The binder covered a patch of a vertebrate glutaredoxin-like protein made of several loops and parts of the neighbouring helices, where prolines, tyrosines and aliphatic side chains lay among charged groups. The binder was a nanobody, numbered here sequentially along its chain. Every structure described, and every gain, loss or tie in affinity, was an estimate from computation rather than a measurement.

Target sequence: TTFSPSDLKNFLIYTLTLFLSNFNICFNKPCPLCDEAKEVLEPYKKRFILQEVDITLPENSGWYDKYKYDIPVFHFNGKFLMKHRVDIQKFEDRLRKLELQSEGSQ

Starting nanobody: EVQLQASGGGLVQAGGSLRLSCAASGSISKINEWAWYRQSPGKERELVAKSRAGITTYADSVKGRFTISNDAAKNTVDLQMNSLKPEDTAVYYCNAIALVITPEYQGFIDVWGQGTQVTVSS

Predicted structure:
Amino acid sequence: TTFSPSDLKNFLIYTLTLFLSNFNICFNKPCPLCDEAKEVLEPYKKRFILQEVDITLPENSGWYDKYKYDIPVFHFNGKFLMKHRVDIQKFEDRLRKLELQSEGSQ
Amino acid sequence: EVQLQASGGGLVQAGGSLRLSCAASGSISKINEWAWYRQSPGKERELVAKSRAGITTYADSVKGRFTISNDAAKNTVDLQMNSLKPEDTAVYYCNAIALVITPEYQGFIDVWGQGTQVTVSS
């Protein structure tokens, strides 16, 4: 017996969703560089969860104090990765590392 | 370039009132934070009032007498100073944390105005 295409897709989606990493954009509006980053990362959008963090909101004051002079700042799972513009190689390297960690824990 | 221009200083008798105003000009996307500082001769510059995210903060020595307010549409901040005392005599500086977006830079910068003298006579 073989899995139907729908069954296999659902299993893979469920597994990937449980382990998808959060890519955090720390910003304030307007943010042309954030828009640029999202365009560059469009091919990867199914491989991570986008979380936009407006650092000027009261609940984000720690981020504001730390990063206000350097926005946007990009993190994966809360760990700093880069700032201002996306370096695709650095993004891919970190994404692959995180994906391998998820597969290894299965 | 972003510039701050303060006005409204001068000589006033103790017990009187004065309203300082500060206007920002230049390439500004938004101002996130306004502050007024003051400096008397021989002393360090001190925070008088700050406005950030709708929350205001005042130095203990001016609470209840001074009120900071801003107009986002005009990119201005005011300091209403009531019940003035000789101890309030100082050079007052406005300060802003402003978002600047250019082809070369995106981020908040710290901008200072030229001081305006406030003298309170007894």

At the outset, the binder's CDR1 reached target Asn28, Pro30, Thr56 and Tyr64, while Arg52 in CDR2 formed a salt bridge with target Asp65. CDR3 lay across the target's Pro30 to Leu33 and Lys68 to Ile71 stretches. Each variant was compared with the baseline, the best design up to that point.

With I97R+P103Y, predicted affinity fell. In the binder's CDR3, Ile97 had grazed target Tyr64 and Tyr69, and Pro103 had grazed target Arg85. Both replacements were larger and may have crowded the interface, but the variant could not be placed reliably and neither edit could be blamed alone.

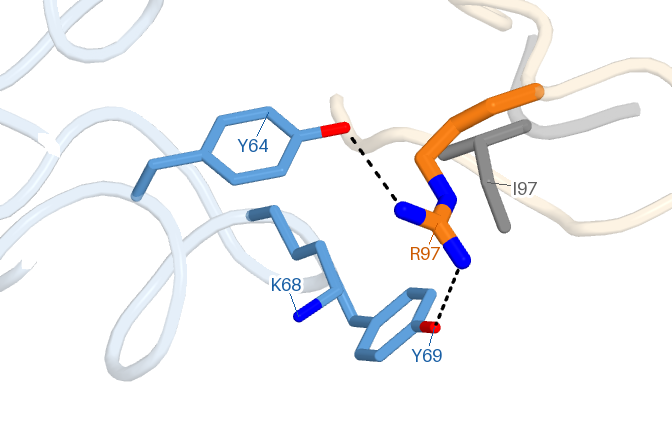
The I97R edit near target Tyr64, Lys68 and Tyr69, with the old side chain gray, the new one orange and target residues blue. Throughout, dashed lines are the polar contacts of just the one model drawn; the discussion ignores those that don't recur across predictions.

L99I+I109K+D110L also lowered predicted affinity. The binder's Leu99 had lightly touched target Asn28, Lys29, Pro30 and Ile71, while its Ile109 and Asp110 had skimmed target Tyr69. These slight CDR3 contacts did not explain the loss, and the new ones were uncertain.

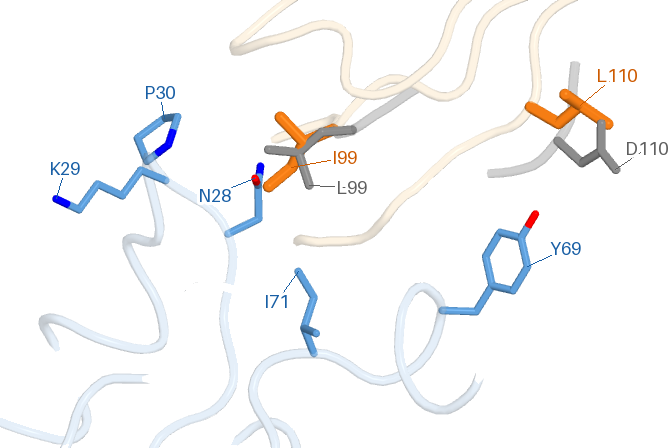
L99I and D110L with target Asn28, Lys29, Pro30, Tyr69 and Ile71.

T102S left predicted affinity about the same. The binder's Thr102, in CDR3, had no lasting contact with the target, so its methyl group was probably dispensable, although the variant's binding geometry was unresolved.

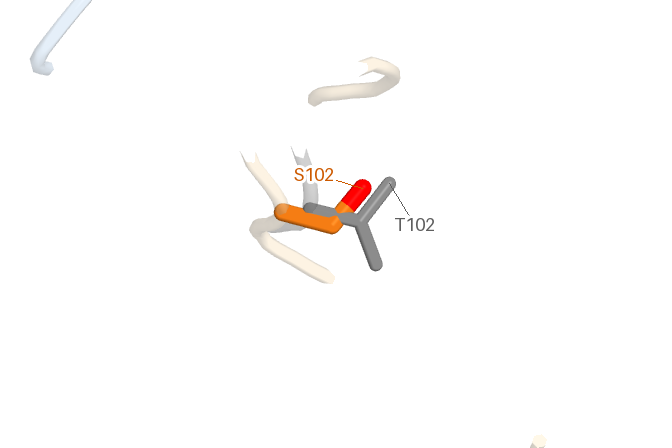
T102S, with no target residue near enough to draw.

Predicted affinity held steady with Y105R. The binder's Tyr105, in CDR3, had hydrogen-bonded to the backbone of target Tyr69. Arginine can also donate hydrogen bonds, but the model was too uncertain to show whether it did.

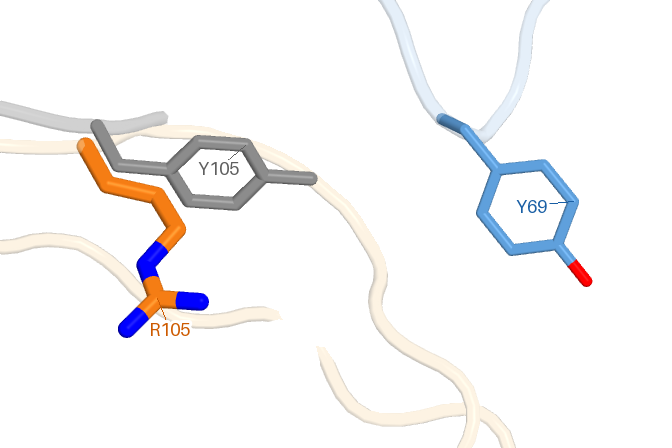
Y105R beside target Tyr69.

E104D made little difference to predicted affinity. It kept the negative charge while shortening a CDR3 side chain that had no stable partner on the target. The aspartate's position remained unclear.

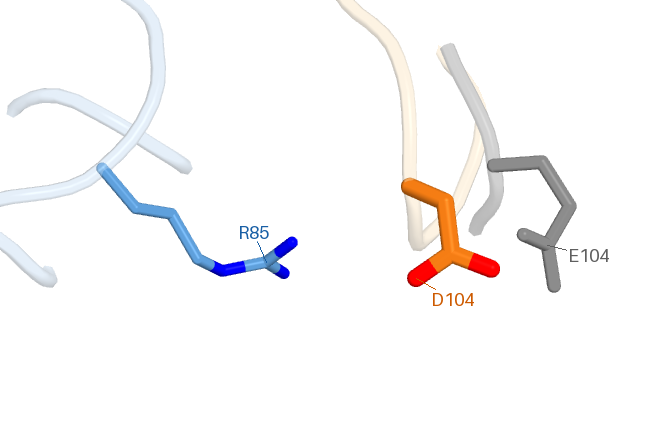
E104D near target Arg85.

I109P brought a fall in predicted affinity. The binder's Ile109 had only brushed target Tyr69, and no dependable model of the variant emerged. Proline restricts the backbone and removes an amide hydrogen, which may have disfavored the CDR3 conformation in this sequence.

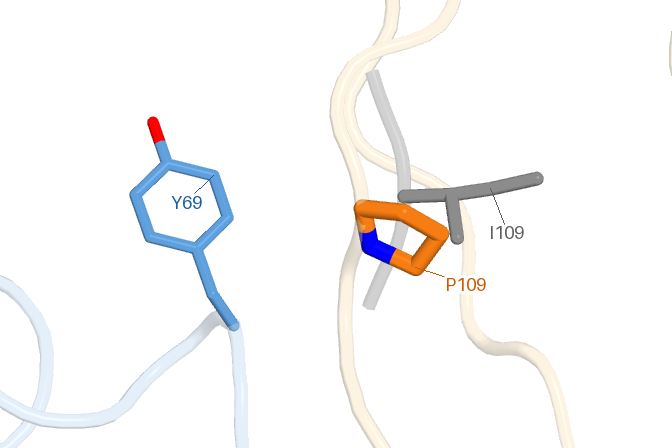
I109P beside target Tyr69.

Predicted affinity rose with I97A, which became the baseline. Isoleucine had grazed target Tyr64 and Tyr69, whereas alanine grazed only Tyr64. Elsewhere, the binder's Ala53 gained packing against target Pro58, and its Gln106 gained both packing and a main-chain hydrogen bond with target Ile71. The binder's Asn32 lost its hydrogen bond to target Tyr64. A smaller residue at the base of CDR3 plausibly let the surrounding loops settle closer.

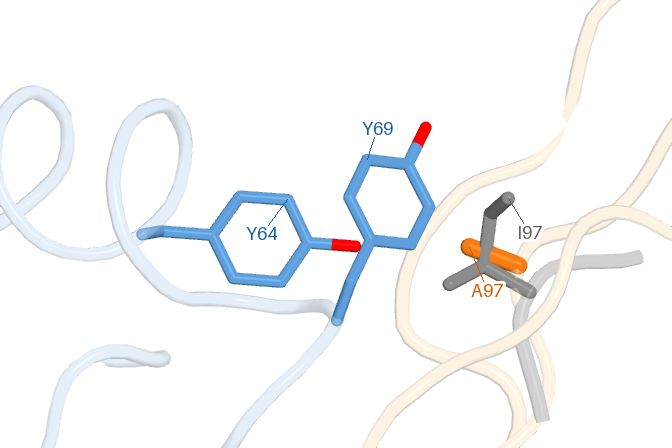
I97A with target Tyr64 and Tyr69.

On this baseline, L99N reduced predicted affinity. The binder's Leu99 had lain lightly against target Asn28, Lys29, Pro30 and Ile71. The asparagine could not be located with confidence, but the result suggested that leucine's shape and nonpolar character mattered more than those glancing contacts implied.

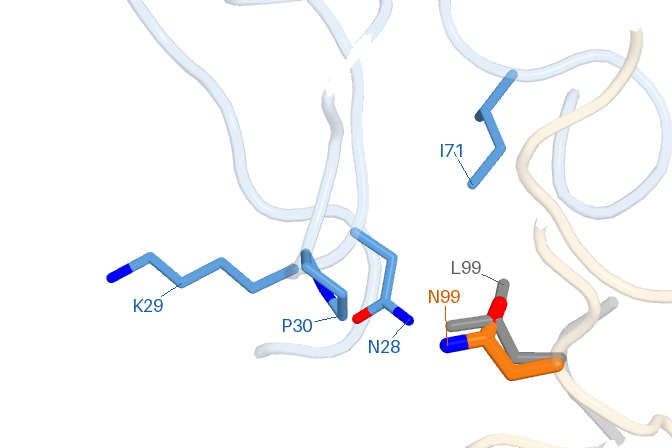
L99N with target Asn28, Lys29, Pro30 and Ile71.

I55T+E104D+F108I sent predicted affinity down sharply and gave no trustworthy arrangement. In the binder, Ile55 of CDR2 had just reached target Pro58, and Glu104 had no steady partner. Phe108 of CDR3, however, had packed against target Asn28, Thr56, Tyr64, Lys68 and Ile71, with a main-chain hydrogen bond to Lys68. Losing its broad, flat ring was the likeliest cause, though this edit was not tested alone.

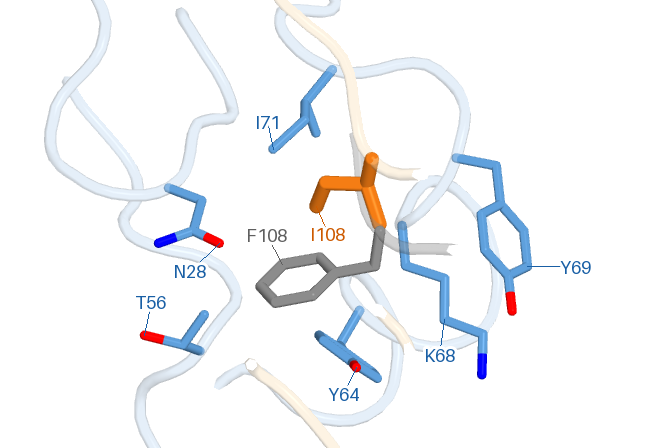
F108I among target Asn28, Thr56, Tyr64, Lys68, Tyr69 and Ile71.

E104D+G107S raised predicted affinity, and both edits were carried forward. The binder's Asp104 now formed a salt bridge with target Arg85. Where Gly107 had skimmed target Lys68 to Ile71, serine packed against Tyr69 and hydrogen-bonded to its backbone, a bond that the binder's Tyr105 gave up as it came to rest on target His84. The binder's Glu33 gained packing on target Tyr64, and its Gln106 exchanged packing on target Leu33 for a hydrogen bond to the Pro30 backbone. The earlier tie with E104D pointed toward the serine, but that tie came on a different baseline, and both new residues made contacts.

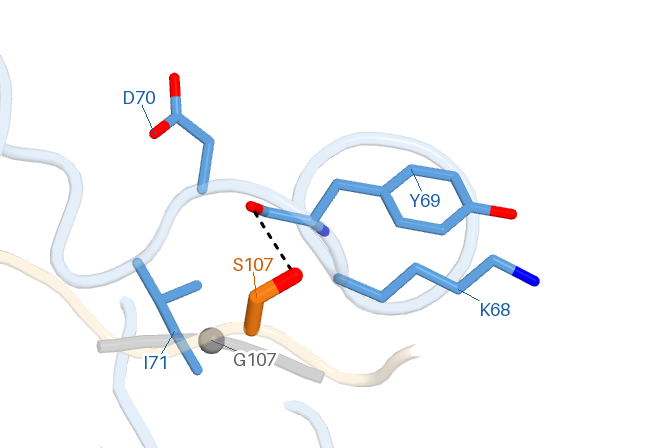
G107S with target Lys68, Tyr69, Asp70 and Ile71.

I55T+P103R produced no clear change in predicted affinity, so the baseline stood. The binder lost the faint contact between its residue 55 and target Pro58, along with Glu33's packing on target Tyr64. Its residue 103 hydrogen-bonded to target Arg85 through its own backbone, which probably explained why arginine served as well as proline.

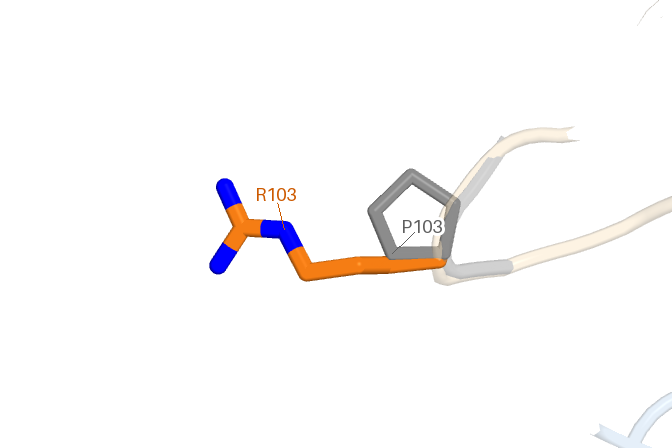
P103R, with no target residue close enough to be shown.

Predicted affinity dropped steeply with K30N+R52L+P103H. The binder's Lys30, in CDR1, had hydrogen-bonded to and packed against target Asn28 and Thr56. Its Arg52 had bonded to target Ser61, lain on Tyr64 and paired with Asp65, while Pro103 had offered its backbone to Arg85. The new contacts could not be established, but asparagine lacks lysine's reach and leucine cannot form a salt bridge, so two polar anchors may have been lost together.

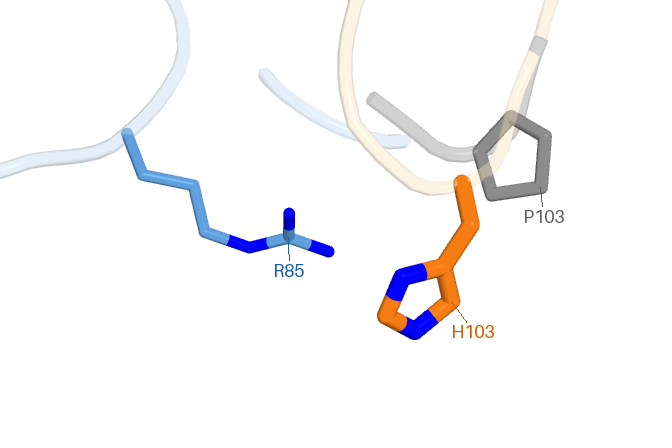
P103H beside target Arg85.

With E33I+R52H, predicted affinity declined. In CDR1, isoleucine kept Glu33's packing on target Tyr64 but lost its hydrogen bond to that residue and its salt bridge to Lys68. His52 packed on target Ser61 and Tyr64 and bonded to the target's Ile55 backbone, but lacked arginine's Ser61 hydrogen bond and Asp65 salt bridge. The binder's Lys30 also lost both hydrogen bonds and its packing on target Thr56. Some new packing appeared elsewhere, but apparently could not replace the polar network.

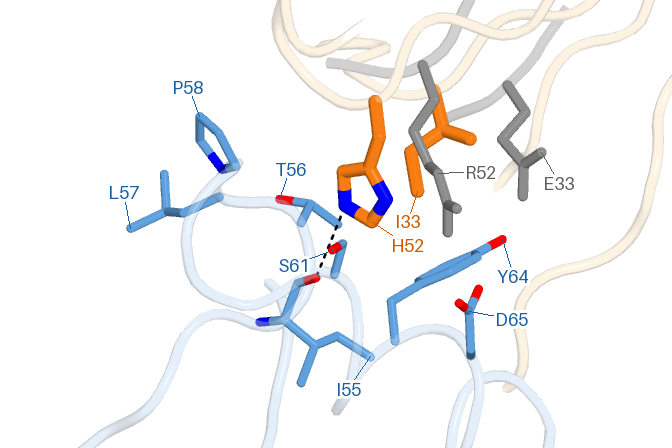
R52H and E33I with target Ile55 to Pro58, Ser61, Tyr64 and Asp65.

Y105R+Q106L+I109P gave a large rise in predicted affinity and became the baseline. The binder's Arg105 kept the packing on target His84 and added a salt bridge to Asp70 and a hydrogen bond to the Tyr69 backbone. Leu106 gave up glutamine's bond to target Pro30 but retained the main-chain bond to Ile71, and its packing extended from Cys31 and Ile71 to Pro32 and Leu33, a nonpolar cluster well suited to leucine. Pro109 merely brushed target Tyr69. These gains apparently outweighed the loss of the binder's Asp104 salt bridge, Ser107 hydrogen bond and Ile101 packing on target Pro30.

On the starting sequence, Y105R had been neutral and I109P unfavorable. The gain could therefore have come from Q106L, from the combination or from the altered background.

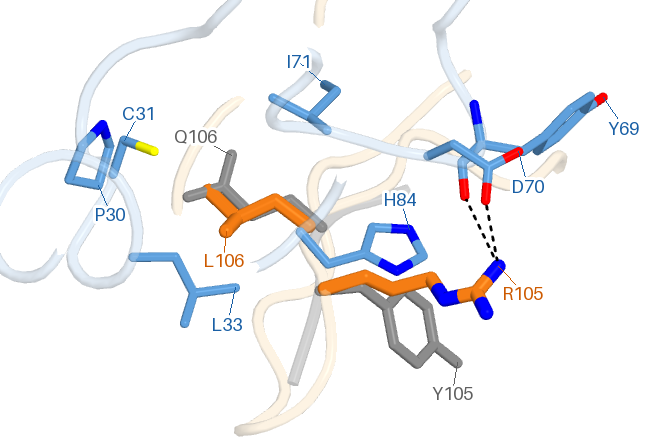
Q106L and Y105R with target Pro30, Cys31, Leu33, Tyr69, Asp70, Ile71 and His84.

D104M+L106W+F108W caused a large fall in predicted affinity. The binder's Asp104 had only grazed target Leu33, His84 and Arg85, but Leu106 and Phe108 had packed extensively on either side of target Ile71. Two tryptophans may have overfilled those sites, although no reliable structure confirmed this.

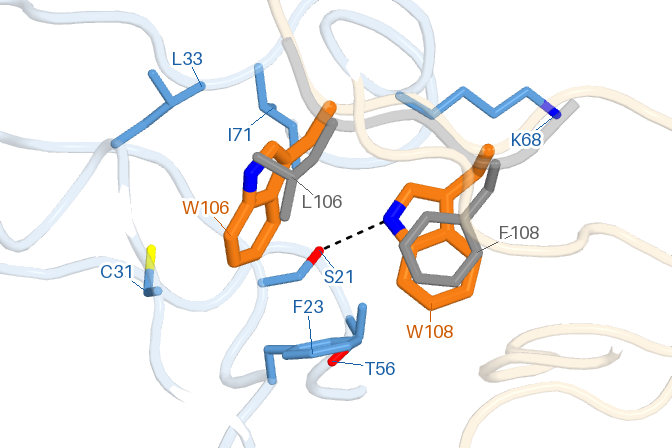
L106W and F108W amid target Cys31, Leu33, Thr56, Lys68 and Ile71.

Predicted affinity fell markedly with N32F+I101L. The binder's Asn32, in CDR1, had packed against target Thr56 and Tyr64, and its Ile101, in CDR3, against target Pro32. The variant's placement was uncertain. A phenyl ring might not fit in place of the compact asparagine, but the shifted branch at position 101 could also have contributed.

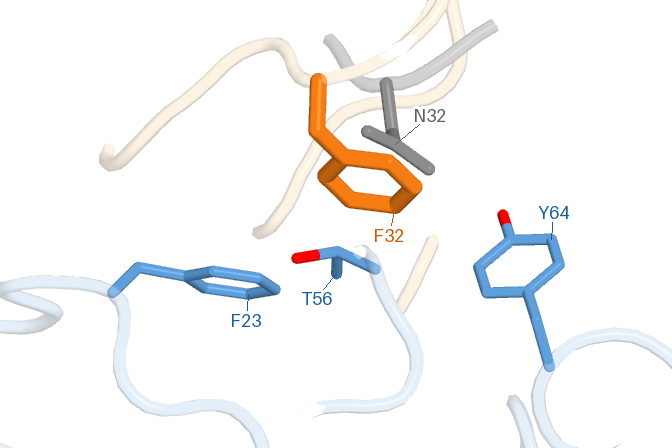
N32F with target Phe23, Thr56 and Tyr64.

The best design carried I97A+E104D+Y105R+Q106L+G107S+I109P, all in CDR3. Its predicted affinity was far above that of the starting nanobody, and its interface was modelled with confidence.

Final nanobody: EVQLQASGGGLVQAGGSLRLSCAASGSISKINEWAWYRQSPGKERELVAKSRAGITTYADSVKGRFTISNDAAKNTVDLQMNSLKPEDTAVYYCNAAALVITPDRLSFPDVWGQGTQVTVSS

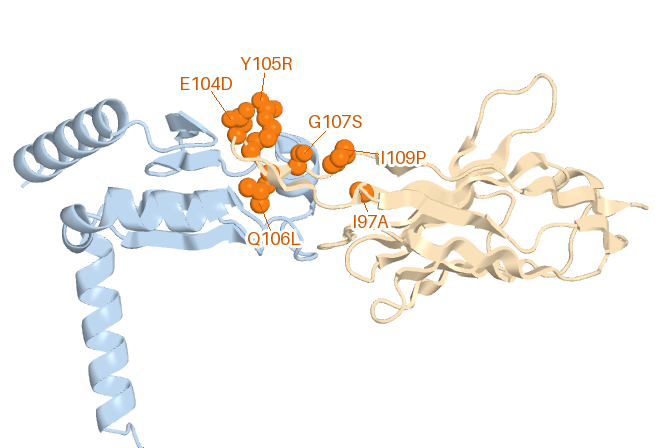
The final complex, with the target pale blue, the binder pale orange and side chains that differ from the start as orange spheres.

Against this target, the predictions favored a nonpolar centre bordered by matched charges. The binder's Leu106 fitted against target Cys31, Pro32, Leu33 and Ile71, and its Phe108 against Asn28, Thr56, Tyr64 and Ile71, each also held by a main-chain hydrogen bond. Around them, the favored binder residues were arginines at 52 and 105 for target Asp65 and Asp70, glutamate at 33 for Lys68 and Tyr64, and a long lysine at 30 for Asn28 and Thr56. Small residues suited binder positions 97 and 107, leucine was worth keeping at 99, and positions 55, 102 and 103 tolerated some change.

The predictions argued against stripping charge from the border, replacing the Phe108 ring with an aliphatic side chain, or adding bulk at 32, 97, 106 and 108, though these warnings rested on combined edits. Proline at 109 appeared in the best design but was unfavorable alone at the start, so its value had to be judged together with the rest of the loop.